# Side-chain swaps in a minibinder against OBody AM3L15

The target is OBody AM3L15, from Pyrobaculum aerophilum: VSPKKTHWTAEITPNLHGSEVVVAGWVAHLGDYGRVKIVKVSDREGGAAVPVYLERGKTPDHLFKVFAELSREDVVVIKGIVEAGWPVALDTGVEIFPSEIWILNKAKPLPID

The starting minibinder is: MKMFLKEVKSAEELLELAAEAALEIYKISGDDEDALRFINDNVKDAYVKRGYGDEEKFKRLAREVYERRKAQ

Structure prediction before any mutation:
Amino acid sequence: VSPKKTHWTAEITPNLHGSEVVVAGWVAHLGDYGRVKIVKVSDREGGAAVPVYLERGKTPDHLFKVFAELSREDVVVIKGIVEAGWPVALDTGVEIFPSEIWILNKAKPLPID
Amino acid sequence: MKMFLKEVKSAEELLELAAEAALEIYKISGDDEDALRFINDNVKDAYVKRGYGDEEKFKRLAREVYERRKAQ
């Protein structure tokens, strides 16, 4: 079973640097930049999405297979370590380096508002 | 040292922010097109919405700043 959520995405702020968190929400954005993949997760309409950062050589390899299966609006649970950093955190100043990504629900091709 | 999108006050500052972000992606990827795609995904819409120019102007100018900084 997926891990229990520990934080709302709005609570993922720089003061959590070094902490392990579990967030749950939907995929707001997927970016594939070669050795770097980014998933932005949101749990509230209109709220800032938190970026989850996958890097080849540092992120467990099996998570890249999970990334390849993701689509926008999929429902996910992500466990990882918060880091205050850049380059991916242009809005929030933080990112999550994941250790687990769970796909709870696959979004349909037609959007559900 | 670091600047966020909401702190940017000009087209030039936004392009510099984009180029700096692209360079960070390039350091990991080694591929210009990965880096440029990142800023197109994450900065271009802000550039256009703020009225600094259209998408083509952003792509051209951001690439110019990125290439200049990369050469330094």

All structures and outcomes here are computer predictions, and none has been checked by experiment.

## V8I/S29V

What happens when binder Val8, which has no steady target contact, becomes isoleucine, and Ser29, which grazes the target's Tyr33 and Arg35, becomes valine?

The variant ranks higher and becomes the incumbent, the design that further swaps build on. Ile8 still has no steady contact, but Val29 packs against target Val36. That nonpolar pairing is the likelier source of the gain.

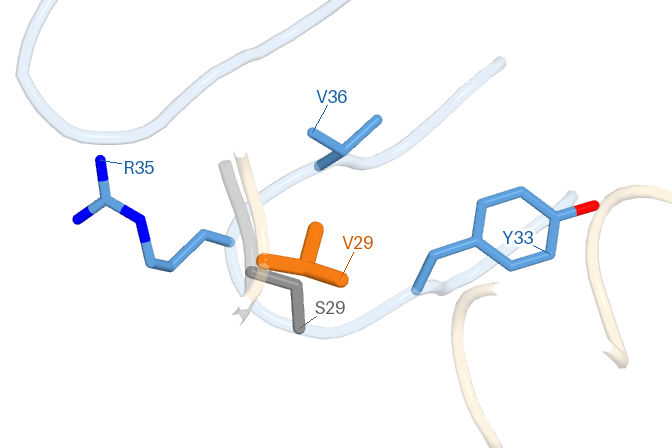
S29V near target Tyr33, Arg35 and Val36, with the old side chain gray, the new one orange and target residues blue. Dashes in these pictures mark polar contacts in a single prediction; some don't hold up in repeat predictions, and the text doesn't count them.

## E24F/V29Y

How do aromatic rings fare in the first helix, replacing Glu24 against target Trp86 and Pro87, and Val29 against target Val36?

The predicted effect is strongly negative. Phe24 adds target Val88 to its contacts, but Tyr29 leaves Val36 for Arg35, and binder Ile28 loses a backbone hydrogen bond to that arginine. Tyrosine may be too bulky here.

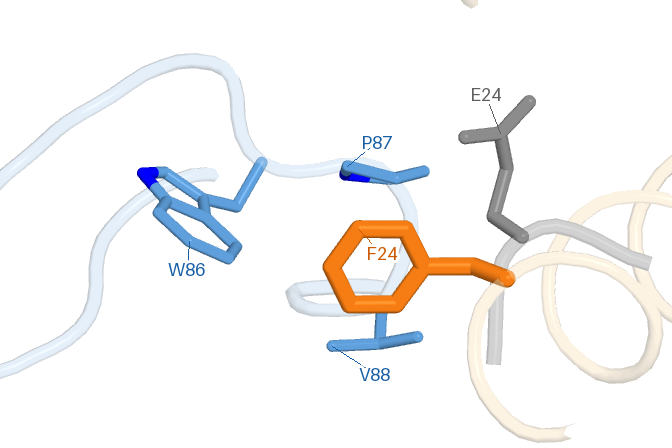
E24F with target Trp86, Pro87 and Val88.

## L5I/I25F/V65L

Binder Leu5 packs on target Leu90 and shares a backbone hydrogen bond with it, Ile25 touches target Pro87, and Val65 has no steady contact. What comes of isoleucine, phenylalanine and leucine, respectively?

This variant ranks better and takes over as incumbent. Ile5 keeps the packing without the hydrogen bond, and Leu65 stays off the interface. Phe25 spans target Tyr33, Val36 and Val88, and filling that hydrophobic patch plausibly outweighs binder Ile28 losing touch with Val36.

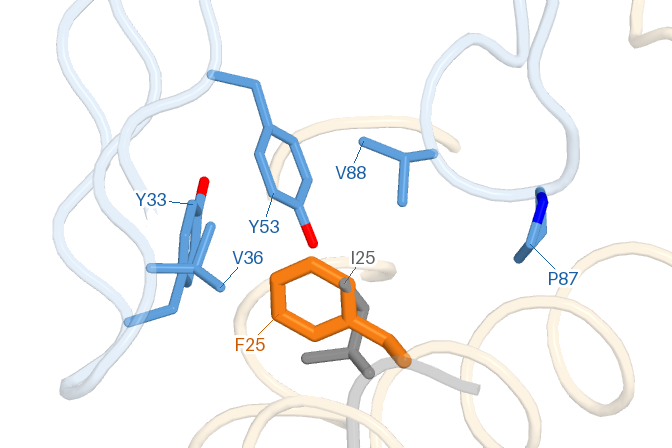
I25F among target Tyr33, Val36, Tyr53, Pro87 and Val88.

## E20L/E24P

Binder Glu20 brushes target Trp86, and Glu24 rests on target Pro87. What if they become leucine and proline?

The modelled interaction gets much weaker. Both new residues keep roughly the old contacts, so those explain little. Proline lacks the backbone hydrogen that a helix needs and may distort the first helix.

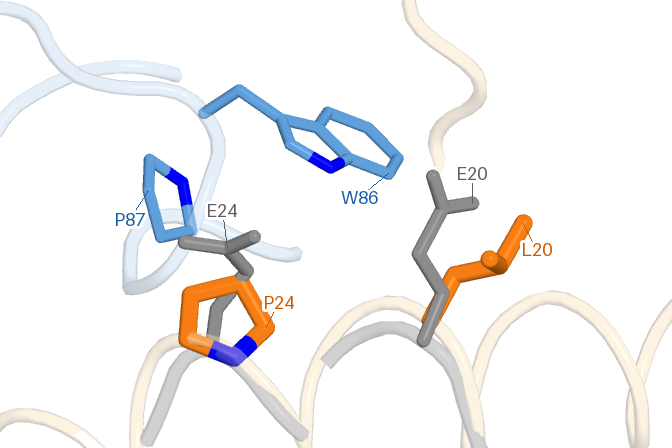
E20L and E24P beside target Trp86 and Pro87.

## A21I/R37Q/F38V

Binder Ala21 touches target Leu90, Arg37 lies on target Tyr33 and hydrogen-bonds to the Asp32 backbone, and Phe38 contacts target Tyr33, Ile38 and Val88. How do isoleucine, glutamine and valine compare?

The variant ranks far lower, with no reliable binding pose. Valine may leave a hollow where the ring was, or isoleucine may crowd position 21, but the swaps cannot be separated.

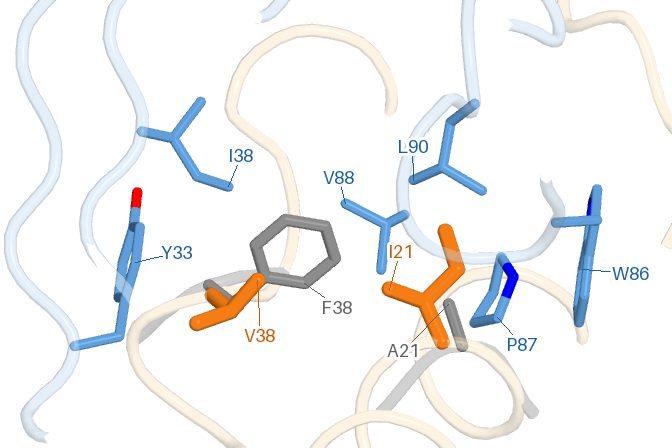
A21I and F38V, overlaid on the incumbent's pose, near target Tyr33, Ile38, Val88 and Leu90.

## K2W/A21S/F38R

What about tryptophan for Lys2, which touches target Trp86, with serine for Ala21 beside target Leu90 and arginine for Phe38 on target Tyr33, Ile38 and Val88?

It is predicted to bind far worse, and its placement is uncertain. Putting a charge against a largely hydrophobic surface makes Arg38 a natural suspect.

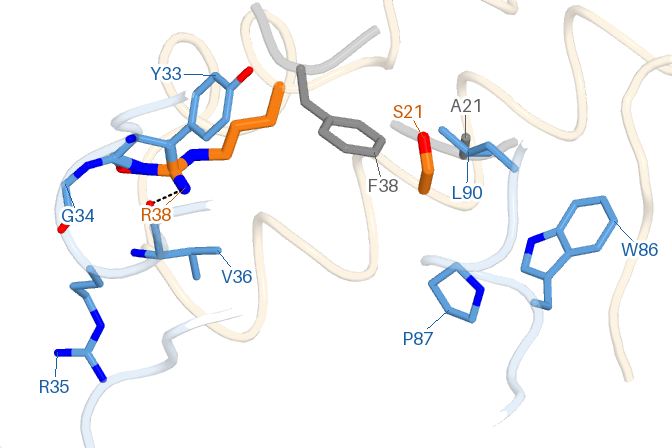
A21S and F38R near target Tyr33, Val36, Trp86 and Leu90.

## F4Y/F25Y/D41N

Binder Phe4 lies against target Trp86, Leu90 and Gly93, and Phe25 against target Tyr33, Val36 and Val88. Asp41 touches target His29 and Tyr33, hydrogen-bonding to the latter. What if both rings gain a hydroxyl and the acid becomes an amide?

The ranking falls sharply, and no trustworthy pose emerges. A buried hydroxyl at 25 could be costly, as could losing the charge at 41.

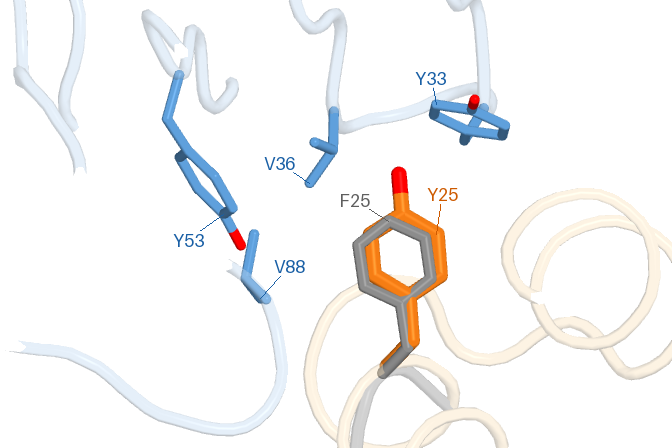
F25Y, overlaid on the incumbent's pose, with target Tyr33, Val36, Tyr53 and Val88.

## A21L/D41H

How does the binder respond to leucine for Ala21, next to target Leu90, and histidine for Asp41, next to target His29 and Tyr33?

The predicted effect is heavily negative, and the complex cannot be modelled with confidence. Both side chains grow, so either could be short of room.

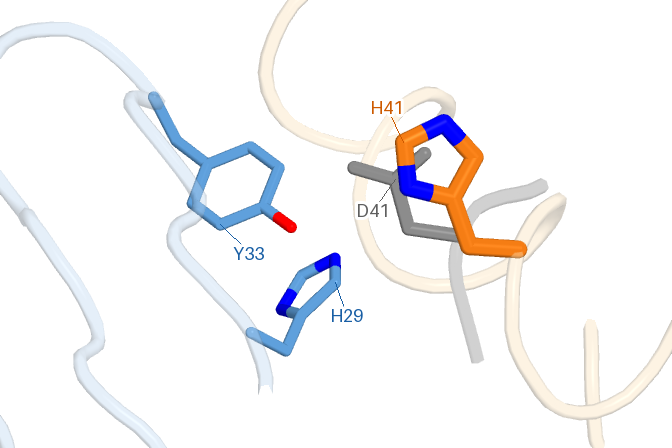
D41H, overlaid on the incumbent's pose, beside target His29 and Tyr33.

## F25Q/D41N

What follows when Phe25, against target Tyr33, Val36 and Val88, and Asp41, against target His29 and Tyr33, both become amides?

The variant ranks much worse and lacks a dependable pose. Glutamine seems a poor match for the hydrophobic patch, but D41N also appears in F4Y/F25Y/D41N and could account for both results.

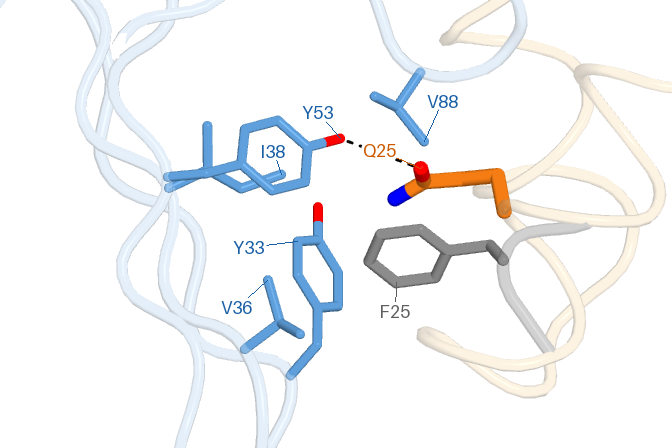
F25Q among target Tyr33, Val36, Ile38, Tyr53 and Val88.

## F4Y/L17V

Binder Phe4 and Leu17 both touch target Trp86 and Leu90, and Phe4 also meets Gly93. Where do tyrosine at 4 and valine at 17 leave the design?

It ranks lower. Tyr4 keeps the ring's contacts and adds target Ala89, while Val17 loses Leu90 and only skims Trp86. Valine's shorter reach is the more visible explanation.

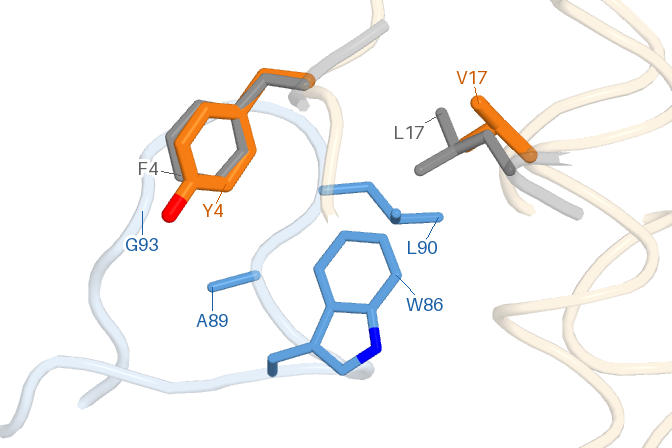
F4Y and L17V with target Trp86, Ala89, Leu90 and Gly93.

## F25P/D41E

What results from proline in place of Phe25, on target Tyr33, Val36 and Val88, and glutamate in place of Asp41, on target His29 and Tyr33?

Predicted binding gets far weaker. The binder shifts, bringing Pro25 against target Val36 and Glu55, with a backbone hydrogen bond to Arg35. Glu41 keeps only Tyr33, and binder Phe4 and Ile5 lose target Leu90. Removing the ring while straining the helix probably unseats the original arrangement.

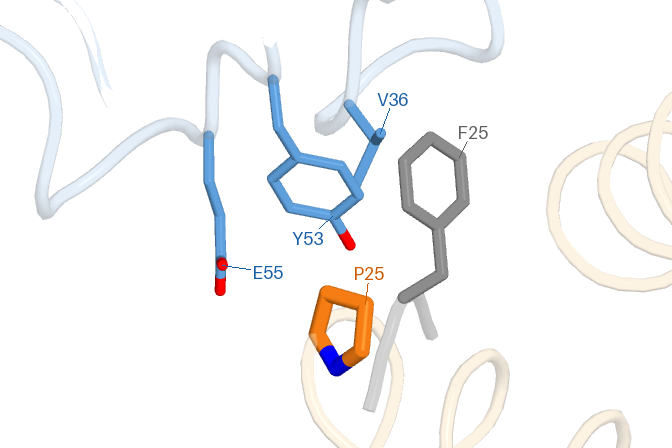
F25P with target Val36, Tyr53 and Glu55, the incumbent overlaid on the variant's pose.

## E24L/D41E

And if the same lengthening of Asp41, beside target His29 and Tyr33, comes with leucine for Glu24 on target Pro87?

The predicted effect is negative. Leu24 adds target Trp86, and Glu41 keeps the Tyr33 hydrogen bond but again loses His29. Binder Phe4 and Ala21 also come off target Leu90, suggesting that one or both swaps nudge the fit.

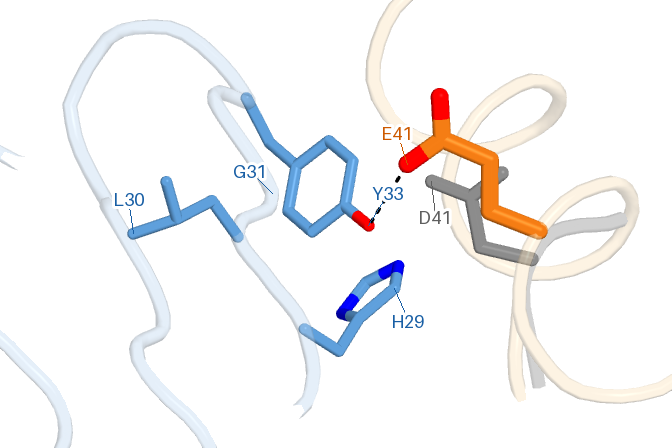
D41E near target His29, Leu30, Gly31 and Tyr33.

## I5L/F38L

How does leucine do at both Ile5, on target Leu90, and Phe38, on target Tyr33, Ile38 and Val88?

The variant ranks far worse. Leu5 regains the backbone hydrogen bond to Leu90, but Leu38 reaches only Tyr33. Since earlier incumbents carried Leu5, the likely cost is the missing ring at 38, which hydrophobicity alone apparently cannot replace.

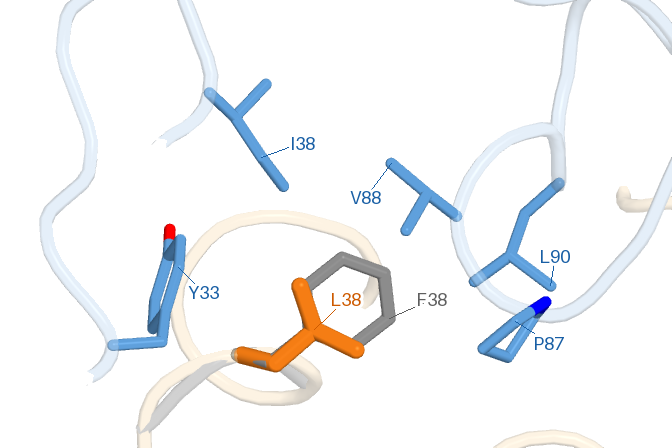
F38L with target Tyr33, Ile38, Pro87, Val88 and Leu90.

## F4L/D34V

Binder Phe4 contacts target Trp86, Leu90 and Gly93, while Asp34 sits against target Tyr33. What do leucine at 4 and valine at 34 bring?

The modelled interaction gets stronger, making this the new incumbent. Leu4 trades the ring's contacts for target Thr92, Val34 stays on Tyr33, and binder Phe25 picks up target Pro87. A nonpolar group may suit the tyrosine better than a carboxylate does, though neither swap is tested alone.

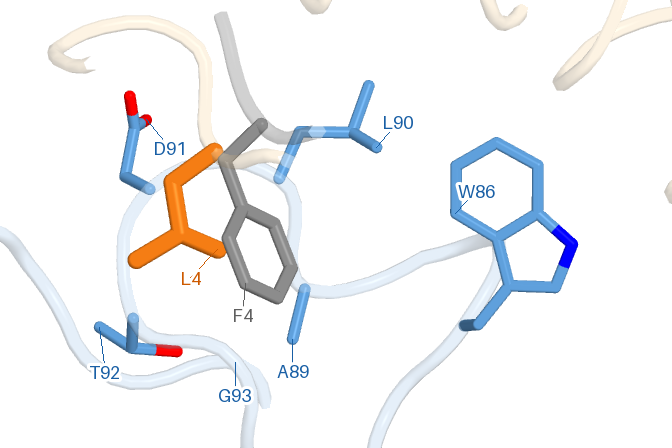
F4L near target Trp86, Leu90, Thr92 and Gly93.

## A21M/F25N/R37S

Binder Ala21 now touches target Trp86 and Leu90, Phe25 covers target Tyr33, Val36, Pro87 and Val88, and Arg37 engages target Asp32 and Tyr33. What happens with methionine, asparagine and serine, respectively?

The variant ranks much lower, with no convincing pose. Asparagine is probably too small and polar for the patch, and methionine may overfill position 21.

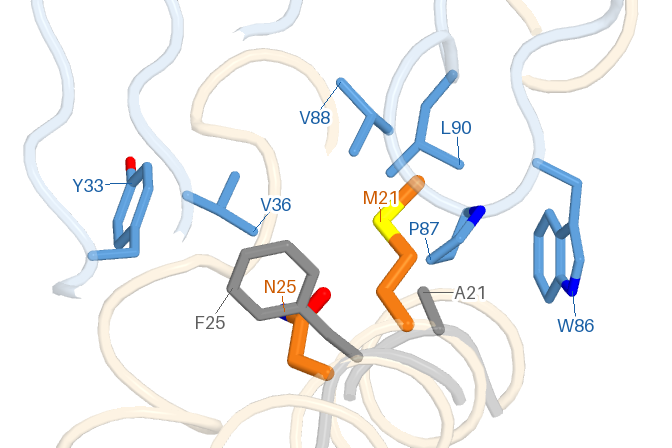
A21M and F25N, overlaid on the incumbent's pose, near target Tyr33, Val36, Trp86 and Leu90.

## V34Y/R37D

Both Val34 and Arg37 pack on target Tyr33, and the arginine hydrogen-bonds to the target's Asp32 backbone. What is the effect of tyrosine at 34 and a charge reversal at 37?

The ranking is about unchanged, so the incumbent stays. Asp37 keeps Tyr33 but drops the hydrogen bond, while Tyr34 touches target Tyr33 and Gly34. Either that bond matters little or gains elsewhere offset it, such as binder Leu4 reaching target Leu90.

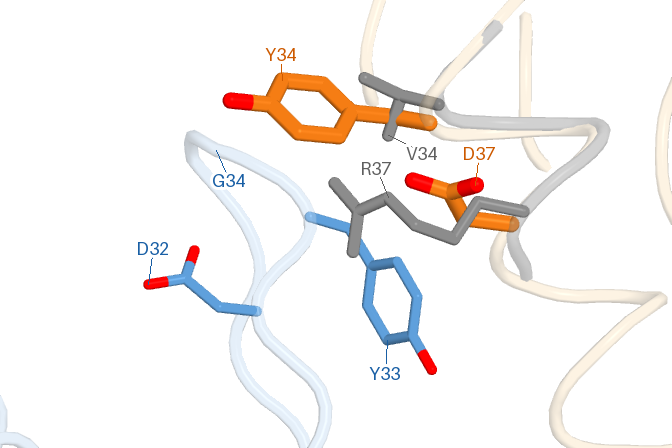
V34Y and R37D with target Asp32, Tyr33 and Gly34.

## M1Y/N42H

Binder Met1 touches target Trp86, and Asn42 hydrogen-bonds to target Lys40. How do tyrosine and histidine perform in their places?

The design is predicted to bind much worse. His42 keeps the Lys40 bond, adds one to target Tyr33 and touches target His29. However, Tyr1 has no steady contact and binder Val29 loses target Val36. Those losses may outweigh the polar gains, though they do not clearly explain so large a drop.

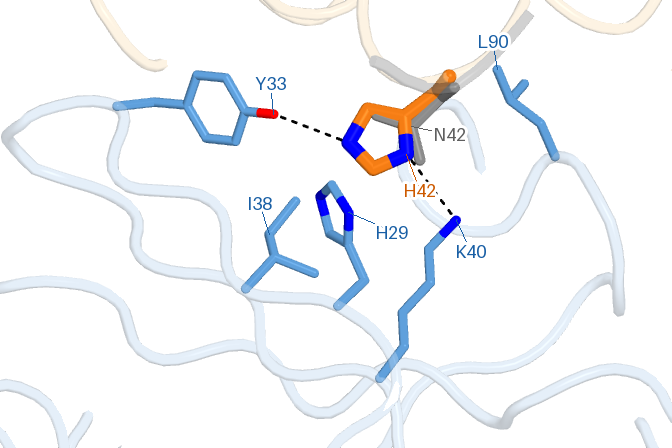
N42H among target His29, Tyr33, Ile38, Lys40 and Leu90.

## L4R/A21G/V34I

What if Leu4, on target Thr92, becomes arginine, Ala21, on target Trp86 and Leu90, becomes glycine, and Val34, on target Tyr33, becomes isoleucine?

The predicted effect is large and negative. Arg4 meets target Asp91 and Gly93 and hydrogen-bonds to the Thr92 backbone, and Ile34 keeps Tyr33. Gly21 hardly reaches Leu90, and binder Phe25 loses target Pro87. Glycine may both leave a gap and loosen the helix.

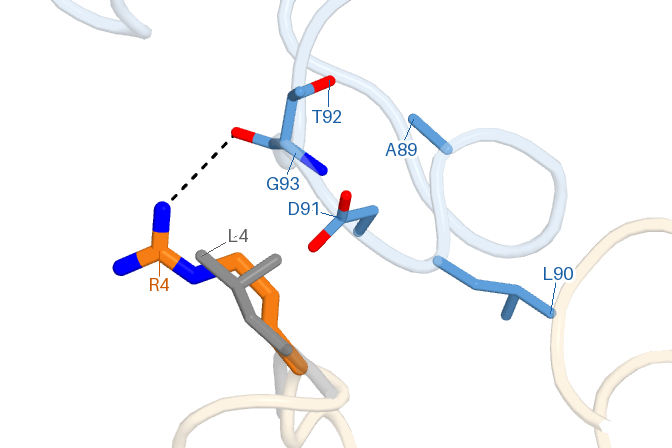
L4R near target Leu90, Asp91, Thr92 and Gly93.

## A21V/F25T

How do branched side chains fare, with valine for Ala21 against target Trp86 and Leu90, and threonine for Phe25 against target Tyr33, Val36, Pro87 and Val88?

The variant ranks far lower, and its pose is unresolved. Threonine probably covers too little of the patch, and valine may crowd its neighbors.

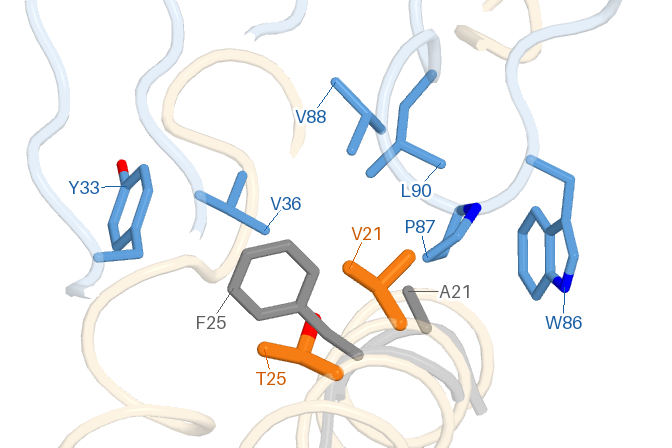
A21V and F25T, overlaid on the incumbent's pose, near target Tyr33, Val36, Trp86 and Leu90.

## F4L/L5I/V8I/I25F/S29V/D34V/V65L

The last incumbent is the best design overall. It ranks far higher than the start, and its interface is predicted with confidence.

Its sequence is: MKMLIKEIKSAEELLELAAEAALEFYKIVGDDEVALRFINDNVKDAYVKRGYGDEEKFKRLARELYERRKAQ

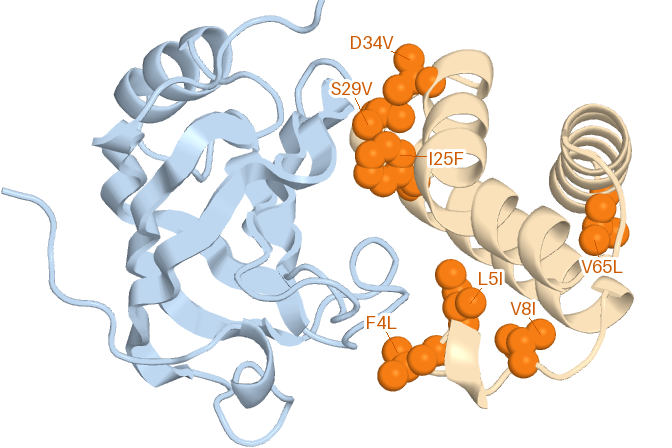
The final complex, with the target pale blue, the binder pale orange and the changed side chains as orange spheres.

## What this target wants

The predictions favor phenylalanine at binder positions 25 and 38, covering the surface formed by target Tyr33, Val36, Ile38, Pro87 and Val88. Alanine suits binder position 21, tucked against target Trp86 and Leu90. Every variant that changes Ala21, Phe25 or Phe38 ranks far worse, although each carries other swaps too.

Around that core, the favored binder residues are nonpolar: Val29 on target Val36, Val34 on Tyr33, Leu4 on Thr92, Met1 and Leu17 on Trp86, and Ile5 on Leu90, where the final design also has the backbone hydrogen bond. The polar contacts to keep are binder Asp41 with target His29 and Tyr33, and binder Asn42 with target Lys40. Binder positions 34 and 37 look more forgiving.

The predictions argue against polar or small side chains replacing the two rings, against proline or glycine in the first helix, and against trading the snug core for extra contacts at its edge.